# Editing an antibody Fv against histone H1.5

The target is the H15 domain of histone H1.5 from Caenorhabditis elegans.

Target sequence: AHPPFINMITEAVSNLKDRKGSSRVAIFKFITAKYTLGDQVNKTNAHLRSALKKGVVSKVLVQTNGIGANGRFRLAV

Starting heavy (HC) and light (LC) chains, each numbered sequentially: VH: QVQLVQSGAEVKKPGSSVKVSCKASGYTFTTPEIEWVRQAPGQGLEWMGIINTVNGRTDYNQRFKGRVTITADESTSTAYMELSSLRSEDTAVYYCAREGFSGDDTTYLWGQGTLVTVSS VL: DIVMTQTPLSLSVTPGQPASISCRSSQSLLLGNLFNELHWYLQKPGQSPQLLIYENSNRASGVPDRFSGSGSGTDFTLKISRVEAEDVGVYYCMQILQFPYTFGQGTKLEIK

The two are predicted to dock like this:
């Protein structure tokens, strides 16, 4: 079991502490190292990609570089 | 459910500009990105550019040499694509597209297409 | 720009038989050694394109399981295990690794 993707993303971004924001690849590596998300990289990536985009729309995340799920992300607060 | 509805067909003269609208409607949440793709008669798909409707950032295919401008009005849920200095080879169907979600799965919503004919 | 090359450009298939479409990119689409950044679309006659496969191997909403995508890096394949009459149209691969996004030339599938 694992928390919702947005919660895992929030944890990843907080712990990675990248001044320019964290990339989707970096967030993926963090959450897959800490949580059991299944064996299918493409499925986990699809969920992560979706949660990042929804996080930007909901203003939980700020996209500091790139458009959509590309680039880098940090917490809004 | 969300639909993307585009403005109607246009006939333009060389050297003029065209502005195509794309309006989203419905209650579903979609991603902030809207893309524009065109298709000349009998030809394949050509990506034109993208806008993020939350922050206004754009990226364009440089093949158009600055002739394309993409804008959005979030208050009306409408995106626009303007192509200037039209040439006969710009005759094409112009599509808007926007990523959406169905449960855990991604889908893409495409407009019905807008035929722009450039002729003397 | 990343060039996407599809083969064949046209194929004619007996209903019930399999079909396979190849897409090759001019550079690797593998992001971070993890993600193959490629989509597959179908454009049925007279219609807008519709997403079939996203991120190389994930079926889009409502797409039958007879469609599958595979491959990695520069070589990708769309397979249809049993072609049906409704599968007629033009298939496109599209890279989404970097701007400008680019499509393959398209593969026209017809029923024999």
């Amino acid at each position: 079991a694992h928390p919702p993707f947005i919660n895992m993303i929030t944890e990843a971004v907080s712990n990675l502490k990248d001044r320019k924001g964290s990339s989707r690849v970096a967030i993926f590596k963090f959450i897959t190292a800490k949580y059991t998300l299944g064996d299918q990289v493409n499925k986990t990536n699809a969920h992560l990609r979706s949660a990042l985009k929804k996080g930007v729309v909901s203003k939980v995340l700020v996209q500091t570089n790139g458009i959509g799920a590309n680039g880098r992300f940090r917490l809004a607060v | 459910q969300v639909q993307l509805v585009q403005s109607g067909a246009e006939v333009k003269k060389p050297g003029s500009s065209v502005k195509v609208s794309c309006k989203a409607s419905g209650y579903t949440f979609t991603t902030p990105e809207i893309e524009w793709v065109r298709q000349a008669p009998g030809q394949g798909l050509e990506w034109m550019g993208i806008i993020n409707t939350v922050n206004g950032r754009t990226d364009y295919n440089q093949r158009f040499k600055g002739r394309v401008t993409i804008t959005a009005d979030e208050s009306t849920s409408t995106a626009y694509m303007e192509l200037s200095s039209l040439r006969s080879e710009d005759t094409a169907v112009y599509y808007c597209a926007r990523e959406g979600f169905s449960g855990d799965d991604t889908t893409y919503l495409w407009g019905q297409g807008t035929l722009v004919t450039v002729s003397s | 720009d990343i060039v996407m090359t599809q083969t064949p450009l046209s194929l004619s298939v007996t209903p019930g038989q399999p079909a396979s479409i190849s897409c090759r990119s001019s550079q690797s689409l593998l992001l971070g050694n993890l993600f193959n950044e490629l989509h597959w679309y179908l454009q049925k006659p007279g219609q807008s394109p519709q997403l079939l496969i996203y991120e190389n191997s994930n079926r889009a909403s409502g797409v039958p399981d007879r469609f599958s995508g595979s491959g990695s890096g520069t070589d990708f394949t769309l397979k249809i295990s049993r072609v049906e009459a409704e599968d007629v149209g033009v298939y496109y691969c599209m890279q989404i690794l970097q701007f400008p996004y680019t499509f393959g030339q398209g593969t026209k599938l017809e029923i024999k």

All structures and binding outcomes here are computed predictions, with no laboratory measurement behind them.

## CDR-L1 and the heavy-chain acids

The first candidate, LC Gly32Asp + LC Leu34Ile, is predicted to bind far worse than the start, which remains the running best. In CDR-L1, aspartate rests against target Val25, which glycine only grazes, while isoleucine keeps leucine's contacts with target Phe28 and Lys29. A charge beside a nonpolar side chain may be costly, but this candidate cannot separate the edits.

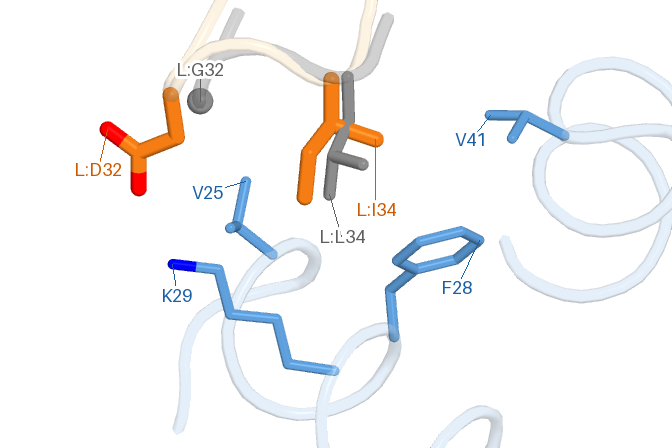
LC Gly32Asp + LC Leu34Ile beside target Val25, Phe28 and Lys29, with old side chains in gray, new ones in orange and target residues in blue. Dashes in these pictures mark polar contacts in a single prediction; the text goes by what most predictions agree on, which may be fewer bonds.

With HC Pro32Met + HC Glu99Tyr, predicted binding is much weaker, and neither edit is kept. The CDR-H1 proline lies against target Val57, and the CDR-H3 glutamate forms salt bridges with target Arg49 and Lys53. The edited Fv cannot be placed reliably on the target, so its contacts are unknown. Losing a rigid loop residue or a complementary charge could each contribute.

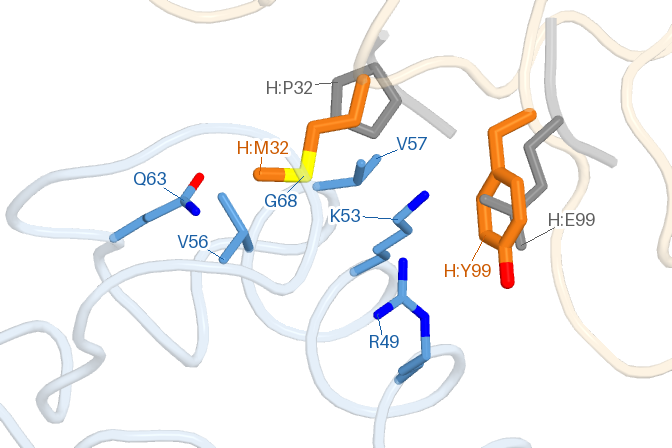
HC Pro32Met + HC Glu99Tyr, with target Arg49, Lys53, Val56 and Val57.

HC Glu33Ser + HC Asp59Ala + LC Tyr54Ile decreases predicted affinity and is set aside. Serine keeps the hydrogen bond to the backbone of target Gly68 but gives up glutamate's salt bridge to Lys53 and its packing against Ile67 and Gly68. HC position 59 only brushes target Ile67 either way, and the LC framework edit removes tyrosine's contact with target Ala46. Shorter side chains seem to leave this surface less well covered.

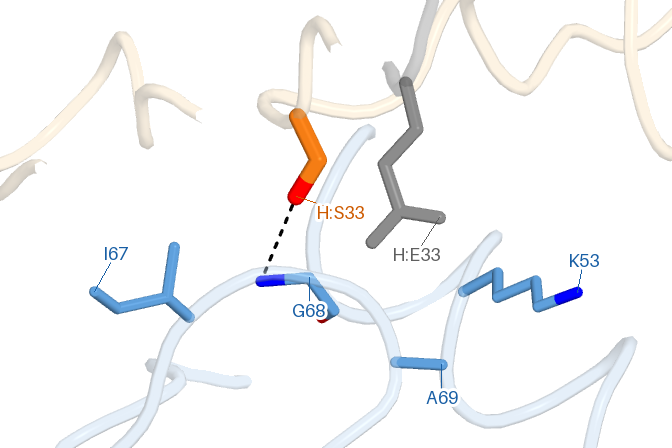
HC Glu33Ser near target Lys53, Ile67 and Gly68.

For LC Phe35Trp + LC Tyr54Ile + LC Ile96Tyr, the predicted effect is negative, so the start still stands. LC Phe35 nestles among target Arg24, Val25, Phe28, Val41 and Asn45. Tryptophan loses the valines, suggesting that the larger ring fits poorly between these helices. Isoleucine at 54 again gives up target Ala46, and CDR-L3 position 96 stays at the fringe of target Arg49.

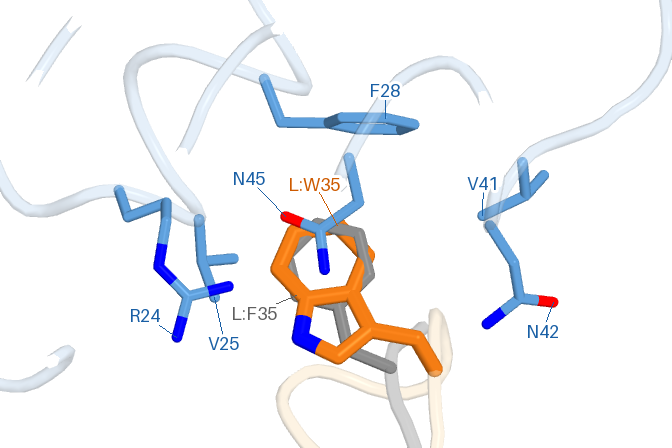
LC Phe35Trp among target Arg24, Val25, Phe28, Val41 and Asn45.

HC Thr31Ser + LC Leu34Ile + LC Asn56Val is predicted to bind far better and becomes the running best. Serine lightly meets target Lys53 and Val57, and valine skims target Asn42, where their predecessors make no lasting contact. Isoleucine retains target Phe28 and Lys29. Nearby, LC Glu37 takes over the salt bridge to target Arg49 from HC Glu99 and gains a hydrogen bond to target Asn45, while HC Arg57 reaches the backbone of target Gln63. The benefit may lie in this resettling, and no single edit can take the credit.

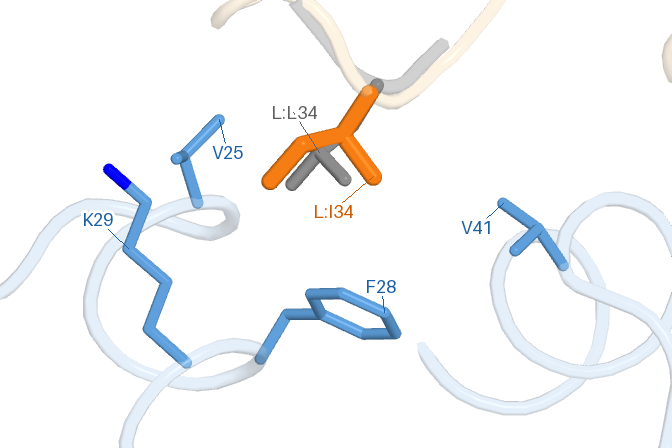
LC Leu34Ile beside target Phe28 and Lys29.

## CDR-H1, CDR-H3 and the basic helix

Predicted affinity decreases sharply with HC Ser31Tyr + HC Pro32Gln + LC Ile96Glu, which is dropped. Tyrosine only grazes target Val57. Glutamine keeps proline's contacts with target Val56 and Val57, loses Lys53 and hydrogen-bonds to Gln63, while the new glutamate pairs with target Arg49. However, neighbouring HC Glu33 lets go of target Ile67 and Gly68, so the proline may help hold CDR-H1 in shape.

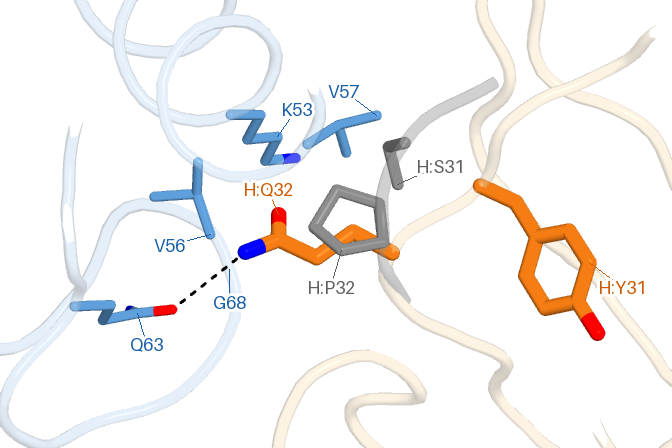
HC Ser31Tyr + HC Pro32Gln near target Lys53, Val56, Val57 and Gln63.

HC Gly100Leu + HC Ser102Ile makes predicted binding slightly stronger, and both edits are carried forward. Neither CDR-H3 position holds a stable contact with the target before or after, and HC Gly103 loses a backbone hydrogen bond to target Lys54. The contacts do not explain this small gain.

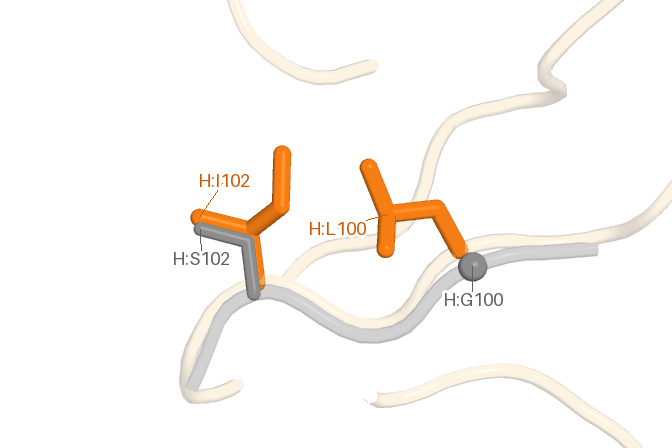
HC Gly100Leu + HC Ser102Ile, with no target residue close enough to draw.

The candidate HC Thr30Tyr + HC Asn55Gln + LC Glu37Ser is predicted to be very harmful and is not kept. HC position 30 stays marginal to target Val57, and glutamine gains packing and a backbone hydrogen bond at target Gln63. Serine, however, gives up the salt bridges to target Arg24 and Arg49 and the hydrogen bond to Asn45. Removing the acid between these arginines is the likeliest cause, even though HC Glu99 picks up Arg49 again.

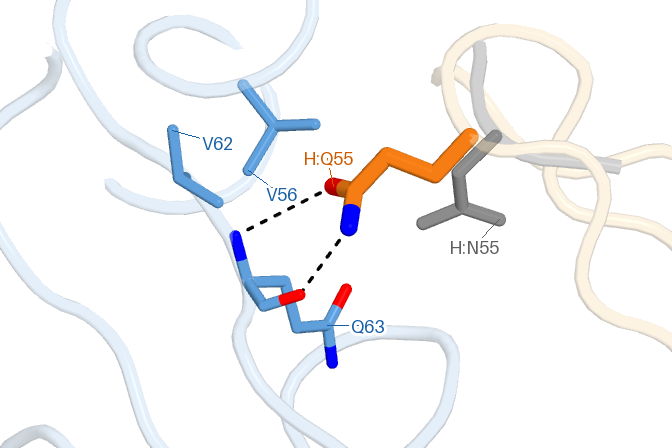
HC Asn55Gln beside target Val56, Val62 and Gln63.

HC Phe101Ser leaves predicted binding about the same, and the running best keeps phenylalanine. The ring lies along target Ser50, Lys53 and Lys54, whereas serine hydrogen-bonds to Ser50. HC Thr30 gains contact with target Lys54, and HC Glu33 loses its salt bridge to Lys53. These gains and losses may cancel.

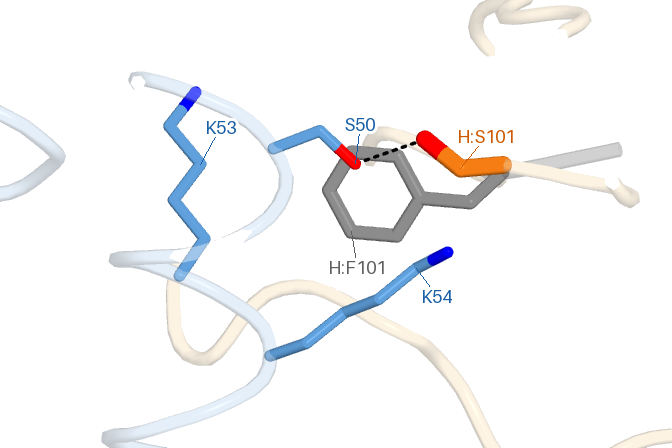
HC Phe101Ser against target Ser50, Lys53 and Lys54.

## The light chain around target Asn45

LC Glu55Ser is predicted to be harmless, but brings no gain and is not adopted. This CDR-L2 glutamate hydrogen-bonds to target Asn45, leans on Ala46 and pairs with Arg49, while serine scarcely reaches them. The acid may be dispensable because LC Glu37 also serves that arginine.

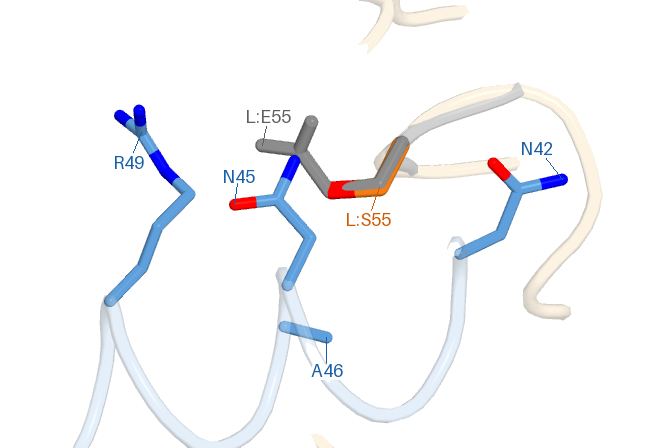
LC Glu55Ser near target Asn42, Asn45, Ala46 and Arg49.

Predicted binding is weaker with LC Phe35Tyr + LC Glu37Thr, so the running best is unchanged. Tyrosine adds a hydrogen bond to target Arg24 but loses the nonpolar contacts with Val25, Val41 and Leu48. Threonine, short and neutral, makes none of glutamate's salt bridges. Either loss could account for the result.

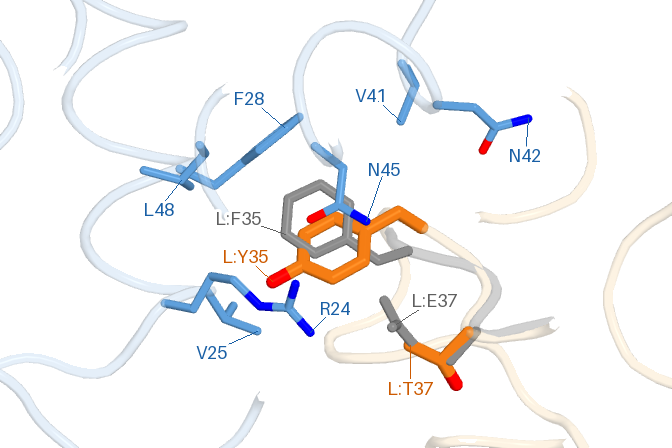
LC Phe35Tyr + LC Glu37Thr among target Arg24, Val25, Phe28, Val41, Asn45 and Leu48.

## CDR-H2 and the target's strand and loop

With HC Asn52Ser, predicted affinity increases, and this candidate becomes the running best. Asparagine sits loosely by target Gln63 and Ile67, and serine by Ile67 alone. Elsewhere, HC Asp105 gains a salt bridge to target Lys43, while CDR-H1 loses some packing. The smaller side chain may let the Fv settle differently, though its own contacts do not explain the gain.

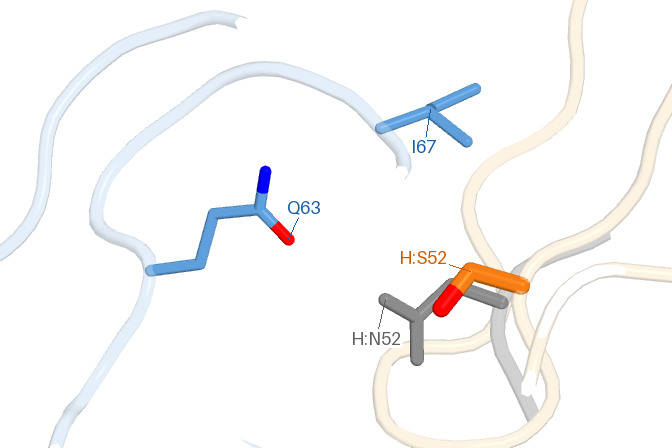
HC Asn52Ser beside target Gln63 and Ile67.

The predicted effect of HC Arg57Leu is neutral, and arginine stays. Arginine hydrogen-bonds to the backbone of target Gln63, Thr64 and Gly66 and lies against Asn65 and Ile67. Leucine keeps only Ile67. New contacts elsewhere, including a hydrogen bond from HC Asn55 to the backbone of target Gly66, may compensate.

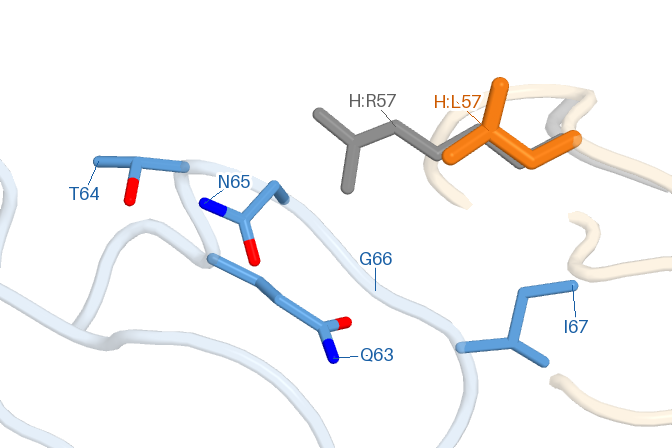
HC Arg57Leu along target Gln63, Thr64, Asn65, Gly66 and Ile67.

## The loops facing the target's helices

HC Thr58Phe + HC Glu99Asp + LC Ile96Asp is predicted to bind about as well as the running best and is not carried forward. Phenylalanine, like threonine, only skims target Ile67. HC Asp99 preserves the salt bridge to target Lys53, and LC Asp96 turns a faint contact with target Arg49 into a salt bridge. Meanwhile HC Glu33 loses its pairing with target Lys53, which may offset that addition.

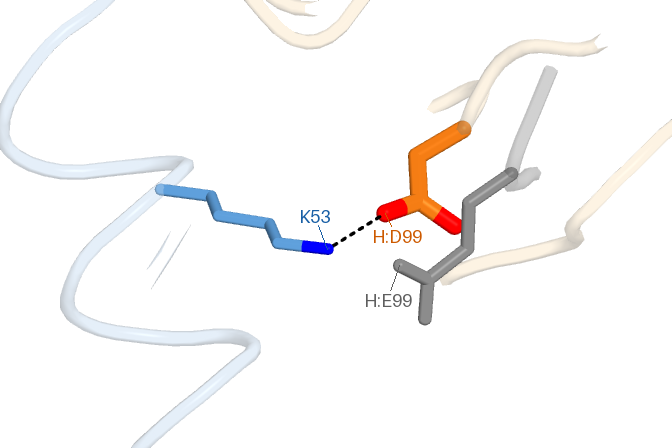
HC Glu99Asp next to target Lys53.

Predicted affinity holds steady with LC Ile34Leu, so isoleucine is retained. Both isomers rest against target Phe28 and Lys29. This isolated comparison suggests that the large loss and large gain seen with LC Leu34Ile come mainly from its accompanying edits.

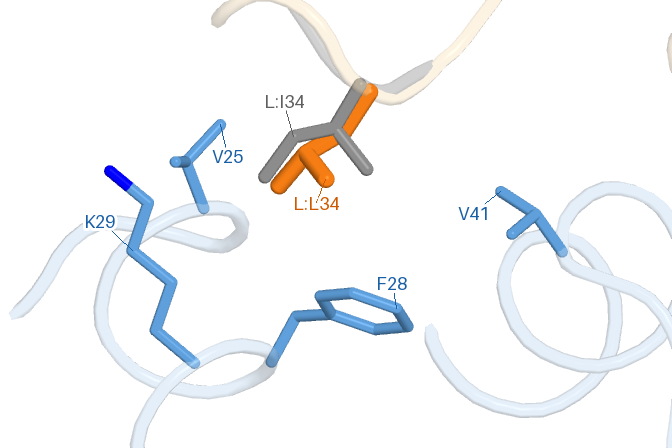
LC Ile34Leu beside target Phe28 and Lys29.

## The whole interface

The best design overall carries HC Thr31Ser + HC Asn52Ser + HC Gly100Leu + HC Ser102Ile + LC Leu34Ile + LC Asn56Val. It is predicted to bind far better than the start, and its interface is modelled with confidence.

Final sequences: VH: QVQLVQSGAEVKKPGSSVKVSCKASGYTFTSPEIEWVRQAPGQGLEWMGIISTVNGRTDYNQRFKGRVTITADESTSTAYMELSSLRSEDTAVYYCARELFIGDDTTYLWGQGTLVTVSS VL: DIVMTQTPLSLSVTPGQPASISCRSSQSLLLGNIFNELHWYLQKPGQSPQLLIYEVSNRASGVPDRFSGSGSGTDFTLKISRVEAEDVGVYYCMQILQFPYTFGQGTKLEIK

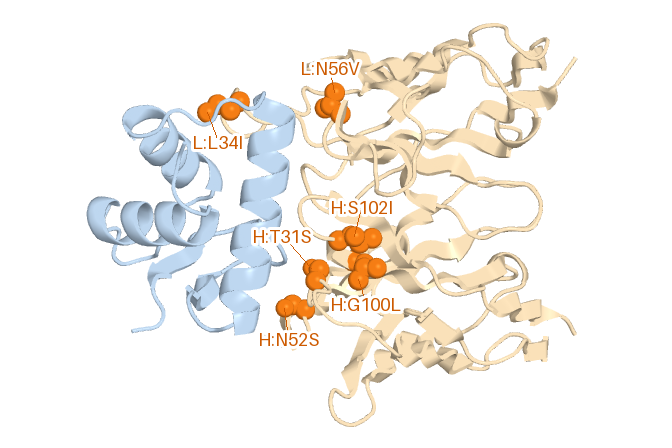
The final complex, with the target in pale blue, the binder in pale orange and side chains that differ from the start as orange spheres.

The predictions favor acids placed against this target's basic residues: LC Glu37 between target Arg24 and Arg49, HC Glu33 and an acid at HC 99 near target Lys53, and HC Asp105 at target Lys43. They also favor well-fitted nonpolar side chains, with LC Phe35 between the helices, leucine or isoleucine at LC 34 on target Phe28, and LC Tyr54 on target Ala46. HC Pro32 and HC Val54 cover target Val57, while HC Ile50 and LC Phe99 meet target Ile67. At the rim, serine is preferred to asparagine at HC 52.

HC Arg57, HC Phe101 and LC Glu55 look well engaged, yet each tolerates the single replacement tried. The predictions argue against neutral replacements for LC Glu37, HC Glu33 or HC Glu99, larger rings at LC 35, isoleucine at LC 54, aspartate at LC 32 and the loss of HC Pro32, although each of these cautions is inferred from candidates with several edits.